# Reading a minibinder interface on an Anaeromyxobacter DUF4265 protein

The starting design was an 88-residue, three-helix minibinder that lay across strands and loops of a DUF4265 domain-containing protein from Anaeromyxobacter. The target sequence may be just one domain of that protein.

Target sequence: MTVELEAAEGLVRVRVPLDRSPGEPGPAEDWIWAEPLGSGRFRVESCPFFAYGVSRDDVVSAAGAEGEESPRLEHVVEKGGHRTLRLALGPGAELGARPVQGLLERLLEVGCTHELLRPKIVAIDVPPEADLALVAELLQERAREGTLLWEWADPMPC

Starting binder: MSERRRRLIIKELIRVLEAMVETVKQILEVIKQGPRSPANRRRIAELIKKLVKFFFFAMYLIDLLEDEDEEDSDTPWSEDDYLLRERR

Folding the sequences together gives this model.
Amino acid sequence: MTVELEAAEGLVRVRVPLDRSPGEPGPAEDWIWAEPLGSGRFRVESCPFFAYGVSRDDVVSAAGAEGEESPRLEHVVEKGGHRTLRLALGPGAELGARPVQGLLERLLEVGCTHELLRPKIVAIDVPPEADLALVAELLQERAREGTLLWEWADPMPC
Amino acid sequence: MSERRRRLIIKELIRVLEAMVETVKQILEVIKQGPRSPANRRRIAELIKKLVKFFFFAMYLIDLLEDEDEEDSDTPWSEDDYLLRERR
């Protein structure tokens, strides 16, 4: 397989089973990009959009059967110190608008990068050195204005 | 977006909204039993987290419906729609 810009060098997709009750609405799986470490271990290199408790830089175990396109996550082996939060833009808020772009720029200044699922669902990586009080304040300011809703998807670095 | 795909997304949105209503009813039931107990407070917190999960999923589905100008190939609505994303 040729690894180009789409797959990012050295990364593979890992499927992430979602915790849900029988008959519960929603997808059965999420997925992440991850670096293979050998022996069924992978380092997480992207933010999940629906899964909880998994963050970038975590080490996970995952397995697949021959003929399957991607391995399936079994559990987190070691936390990497990062956190994950997610936001959803409210009605009338646009990803390209100044308030949202300004928020993302401020988050980047404190080390937080983001990934997009469609234009209104954003996952944010929070590195271990980030000022959590400032991150939360930046998000709450936009939330109080009705611009977005947000939640911790993975608040525990270890 | 095809009419079939739209109908599948709407069907899923209705199911999510119904799940949210049921979750709220469960929260109310725990409150009626006595919200002061630590076990009941933990149960309420668990149900609220479930409600937030459904809310984010509903917002995603609403976003899909608002993208009416997008062409599609009559591909059924599937889990692959949740895996299409961009990095920045």

The binder's first helix rested against the target loop around Pro25. Its second helix presented a row of aromatic residues to that loop, to target Phe50 and to the strands carrying Ala88 and Leu149. Acidic binder residues at the end of this helix and in the following loop paired with target Arg118 and Lys120, while the third helix reached target Asp30, Trp31 and Leu116.

All structures and outcomes here were computational predictions, not experimental measurements. Each variant was built on the current lead, meaning the best design up to that point, and compared with it.

## E12F

Binder Glu12, in the first helix, lay against target Pro25 and hydrogen-bonded to the backbone of Gly26. Replacing it with phenylalanine was strongly disfavored by the calculation.

The variant had no reliable docking arrangement, so its new contacts could not be read. Aromatic rings often stack well on proline, but phenylalanine cannot replace the glutamate's side-chain hydrogen bond. That loss, or the extra bulk beside the loop, may have been responsible.

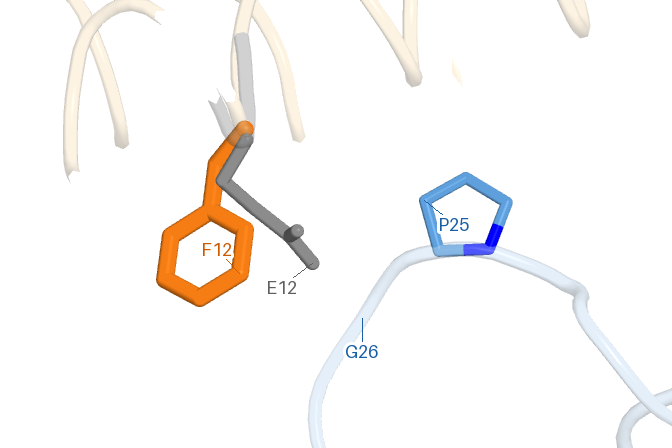
E12F laid onto the earlier design's pose near target Pro25 and Gly26, with the old side chain in gray, the new one in orange and target residues in blue. Each close-up shows one of several predicted models, with close polar atoms joined by dashes; the description keeps to bonds found in a majority of the models.

## F56L

In the second helix, binder Phe56 covered a strand surface made of target Arg86, Leu87, Ala88, Trp150 and Glu151. Leucine here was predicted to diminish binding sharply.

No trustworthy placement of the binder emerged. Leucine is hydrophobic too, but it is smaller and lacks a flat face, so it probably could not span the neighboring strands as the ring had.

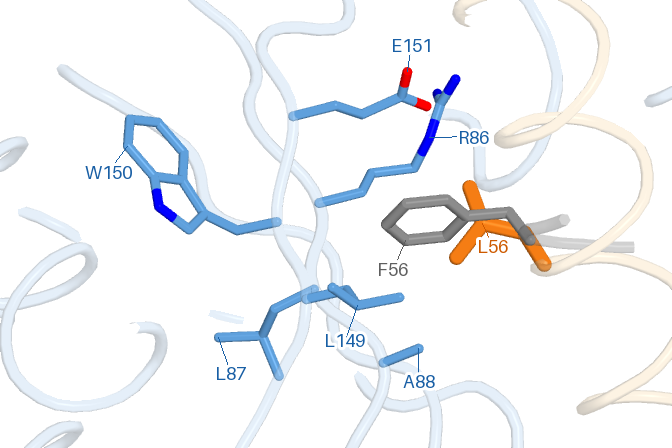
F56L beside target Arg86, Leu87, Ala88, Leu149, Trp150 and Glu151.

## F56R

This change put arginine in place of the same ring, which sat between target Arg86 and Glu151. The calculation disfavored it heavily.

The complex again could not be modelled with confidence. Arginine might in principle pair with Glu151, but it also brings positive charge near Arg86 and trades a rigid, nonpolar surface for a flexible, polar one. Together with the leucine result, this suggested that the site needed the ring's shape as well as its hydrophobicity.

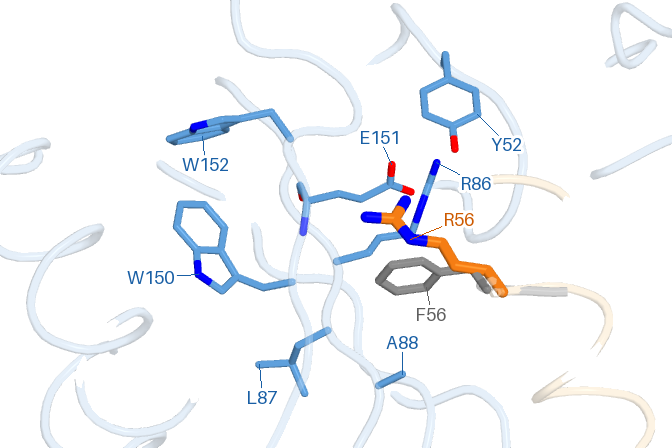
F56R laid onto the earlier design's pose, with target Arg86, Ala88, Trp150 and Glu151 among the residues drawn.

## F54V

Binder Phe54, also in the second helix, leaned on target Glu24 and Pro25. Shrinking it to valine brought a large drop in predicted binding.

The binder's position on the target became uncertain. Valine was likely too short to reach the proline, a natural partner for an aromatic face, and may have left the loop poorly supported.

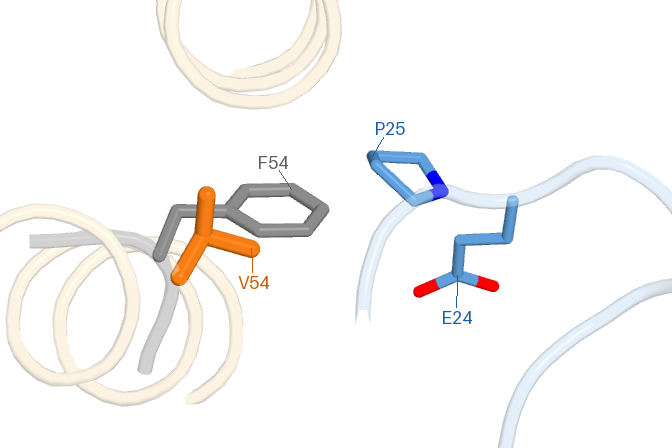
F54V next to target Glu24 and Pro25.

## R85Q

Binder Arg85, in the third helix, was well connected. It formed a salt bridge with target Asp30, hydrogen-bonded to the backbone of Trp31 and pressed against Trp31, Phe49 and Leu117. The change to glutamine was favored by the calculation, and this variant became the current lead.

Gln85 only grazed target Trp31 and Arg118, but the binder shifted, and its Asp63 gained a hydrogen bond to the backbone of target Lys120. The local contacts did not explain the improvement. Possibly the long arginine had held the binder in a position that suited the rest of the interface less well.

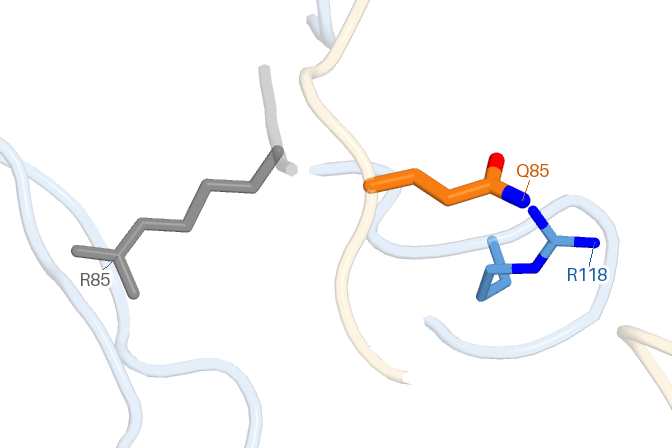
R85Q near target Arg118, with the old binder laid onto the new pose.

## D81P

Binder Asp81, in the third helix, had no persistent contact with the target. Proline in its place left predicted binding about the same, and the change was not kept.

The pose moved, and Pro81 brushed target Trp31. Proline restricts the backbone and often disrupts helices, but any cost here was apparently small or offset.

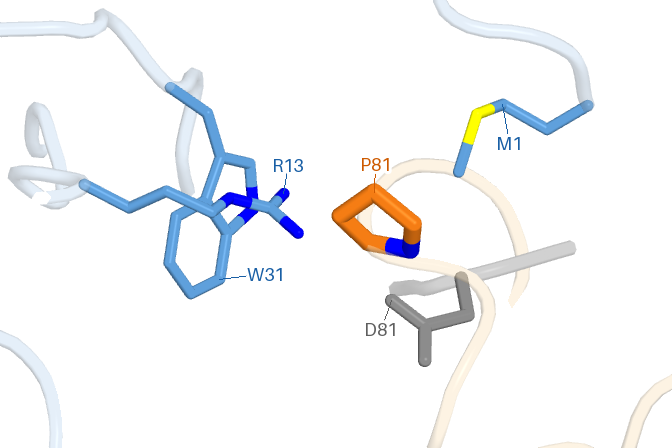
D81P with target Met1, Arg13 and Trp31.

## F56L again

Leucine was next tried at binder position 56 with R85Q in place. In this lead, Phe56 touched target Leu149 as well as Arg86, Leu87, Ala88, Trp150 and Glu151. The calculation came down strongly against the variant.

As before, it gave no dependable bound structure. Seeing the same result in both backgrounds strengthened the inference that the ring anchored the helix on these strands.

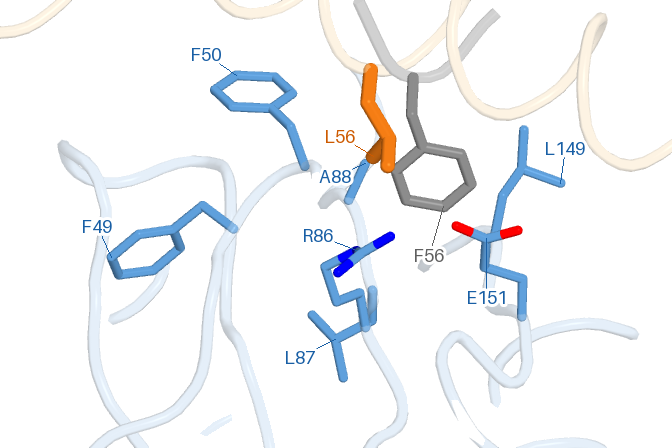
F56L in the R85Q design, with target Phe50, Arg86, Ala88, Leu149 and Glu151 among the residues drawn.

## K50Y

Binder Lys50, in the second helix, made only glancing contact with target Glu24. Tyrosine was predicted to diminish binding, so the lead stayed as it was.

Tyr50 was just as loosely engaged with Glu24. The binder shifted and its Glu70 picked up a salt bridge with target Arg118, which evidently did not compensate. A plausible cost was the loss of positive charge near Glu24, since electrostatic attraction does not require close packing.

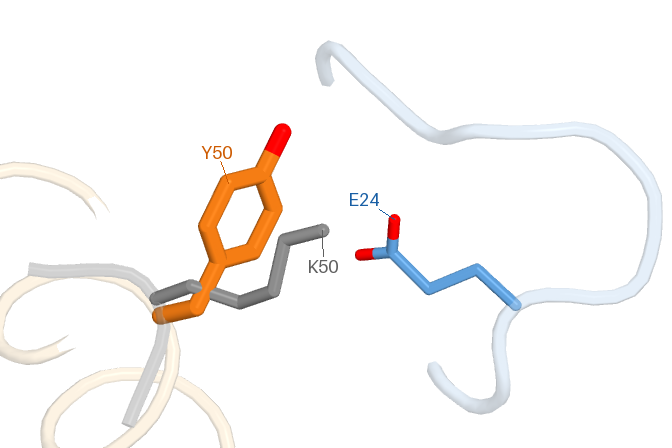
K50Y beside target Glu24.

## F57I

Binder Phe57, in the second helix, sat against target Gly26, Pro27 and Phe50. Swapping it for isoleucine was predicted to boost binding, and the design carrying R85Q+F57I took over as the current lead.

Ile57 kept the same partners while the binder settled into a different position. Binder Asp67 now lay against target Arg118, and the binder's loop gained hydrogen bonds involving backbone atoms, from Asp74 to target Trp33 and from Pro76 to target Arg13. Binder Glu12 lost its packing on Pro25. The more compact side chain may have filled this spot adequately while letting the loop come in against the target.

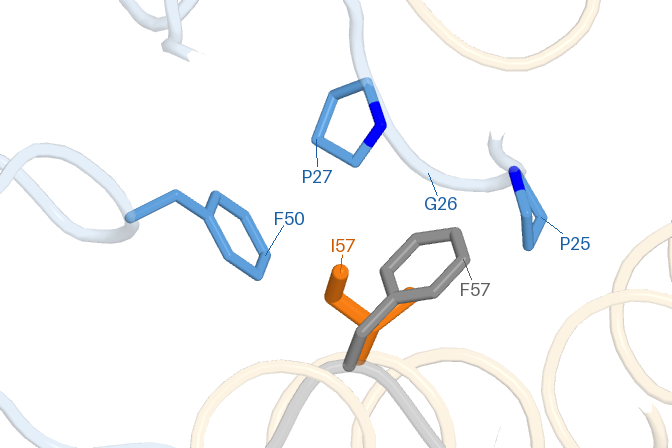
F57I with target Pro25, Gly26, Pro27 and Phe50.

## I10E

Binder Ile10 belonged to the first helix and did not consistently touch the target. The calculation was indifferent to glutamate here, and the lead was unchanged.

Glu10 stayed clear of the target too, which probably explained why such a large change in chemistry mattered so little.

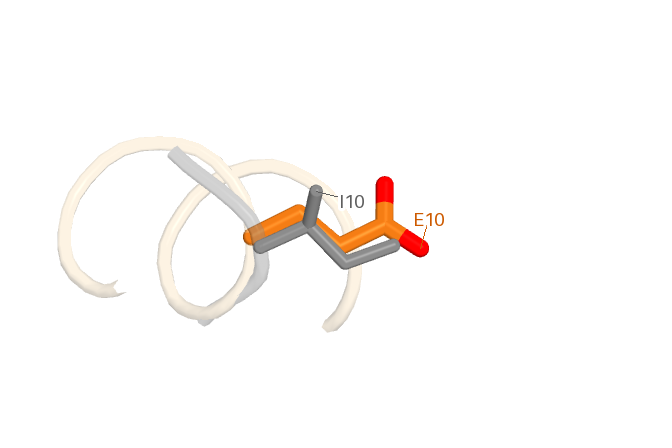
I10E, with no target residue close enough to be drawn.

## D67N

In the loop after the second helix, binder Asp67 lay against target Arg118 and formed a salt bridge with it. Its neutral counterpart, asparagine, made no real difference to predicted binding and was not adopted.

A hydrogen bond to Arg118 involving the backbone replaced the ion pair. This charge seemed dispensable, perhaps because binder Asp63 was also there to pair with the arginine.

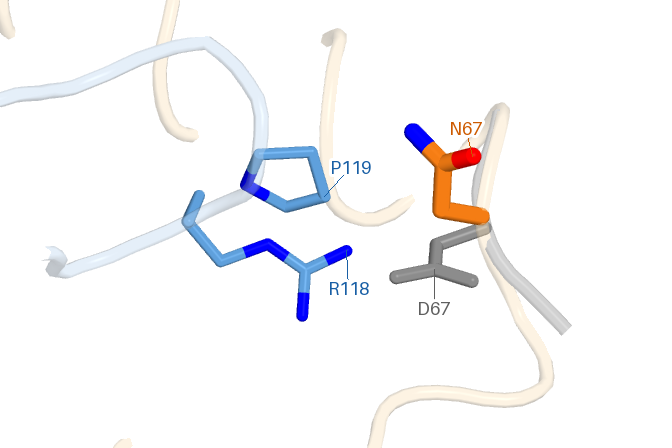
D67N beside target Arg118 and Pro119.

## E70Q

Farther along the loop, binder Glu70 only skimmed target Arg118 in the current lead. Glutamine was neither favored nor disfavored, so glutamate stayed.

Gln70 hydrogen-bonded to Arg118 and rested against it. The closer contact may simply have balanced the lost charge attraction.

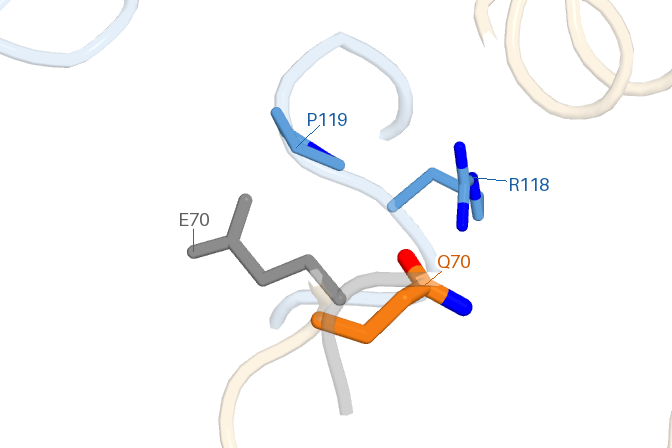
E70Q near target Arg118 and Pro119.

## S73G

Binder Ser73 was a loop residue without a regular partner on the target. With glycine there, predicted binding was essentially level, and the lead was retained.

Gly73 found no partner either. Neither the serine hydroxyl nor the added backbone freedom appeared to matter much.

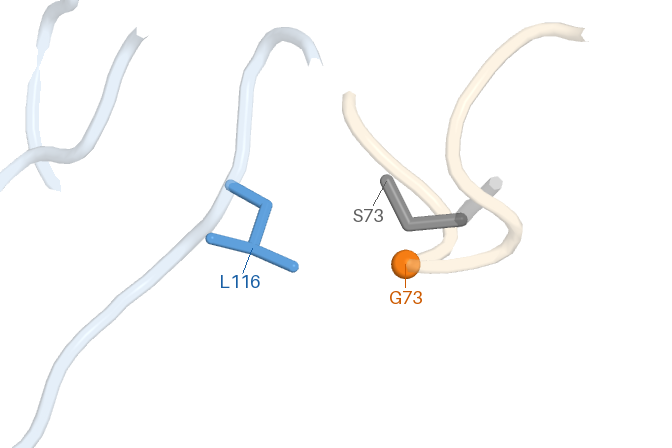
S73G with target Leu116.

## F55Y

Back in the second helix, binder Phe55 rested on target Leu149. Tyrosine fared about as well in the calculation and was not carried forward.

Tyr55 kept Leu149 and also reached target Ala88. Elsewhere, binder Asp63 gained packing against target Lys120, while binder Glu86 lost a salt bridge with target Arg20. The preserved ring probably did the same job, with room to spare for the hydroxyl.

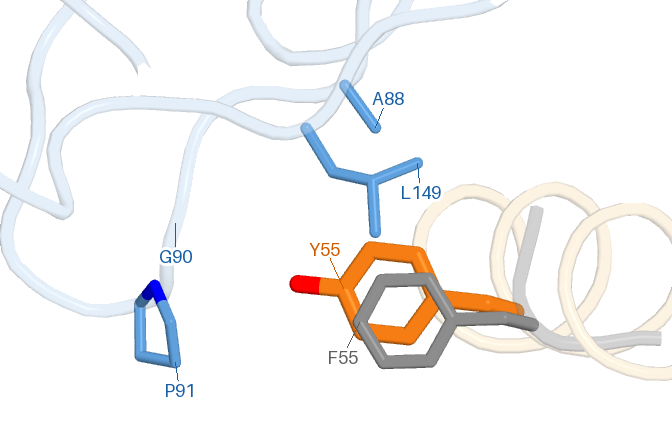
F55Y with target Ala88, Gly90, Pro91 and Leu149.

## E71P

Binder Glu71, in the loop, had no lasting contact with the target. Changing it to proline had little effect on predicted binding and did not displace the lead.

Pro71 came lightly into contact with target Leu117, Arg118 and Pro119. The loop seemed to accept the stiffer backbone, but those contacts were probably too slight to help.

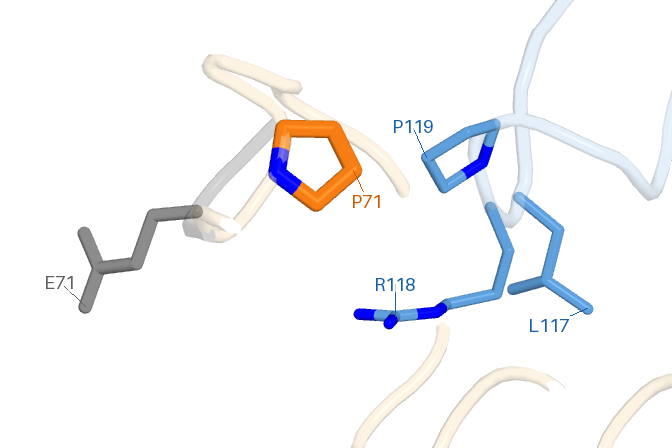
E71P near target Leu117, Arg118 and Pro119.

## The resulting design

The best design overall carried R85Q+F57I. It was strongly favored over the start by the calculation, and its interface was modelled with confidence.

Final binder: MSERRRRLIIKELIRVLEAMVETVKQILEVIKQGPRSPANRRRIAELIKKLVKFFFIAMYLIDLLEDEDEEDSDTPWSEDDYLLQERR

In this model, binder Gln85 hydrogen-bonded to the backbone of target Gly26 and Ala28, and binder Lys50 formed a salt bridge with target Glu24. Binder Trp77 lay against target Pro27, Asp30, Trp31, Phe50 and Leu117, covering much of the area Arg85 had first occupied.

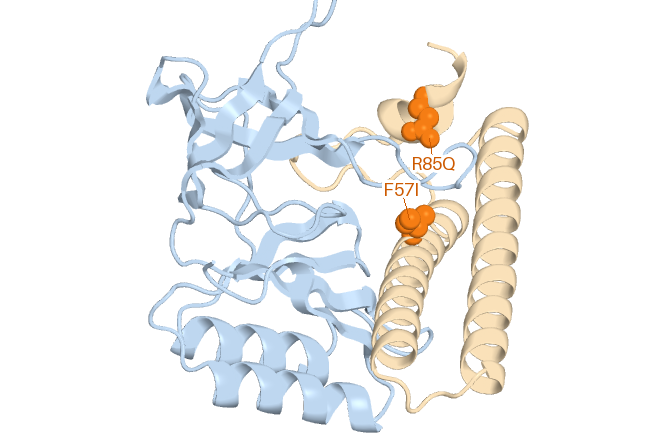
The whole final complex, with the target in pale blue, the binder in pale orange and the side chains that differ from the start as orange spheres.

## What this target wants from a binder

The predictions favored an interface built on the second helix, with phenylalanine at binder position 56 across the target's Arg86–Ala88 and Leu149–Glu151 strands, and another at 54 against Glu24 and Pro25. Position 57 did better with the more compact isoleucine against Pro27 and Phe50, and 55 accepted either phenylalanine or tyrosine. Binder Tyr60 and Trp77 also packed broadly, though neither was varied.

Around the target's Glu24–Ala28 loop, the calculation preferred polar partners: glutamate at binder position 12, lysine at 50 and glutamine rather than arginine at 85. Target Arg118 drew acidic residues, but binder position 67 or 70 could be made neutral individually with no evident cost. The changes tried at 10, 71, 73 and 81 made little difference.

The changes to avoid, going by these predictions, were leucine or arginine at 56, valine at 54, phenylalanine at 12 and tyrosine at 50.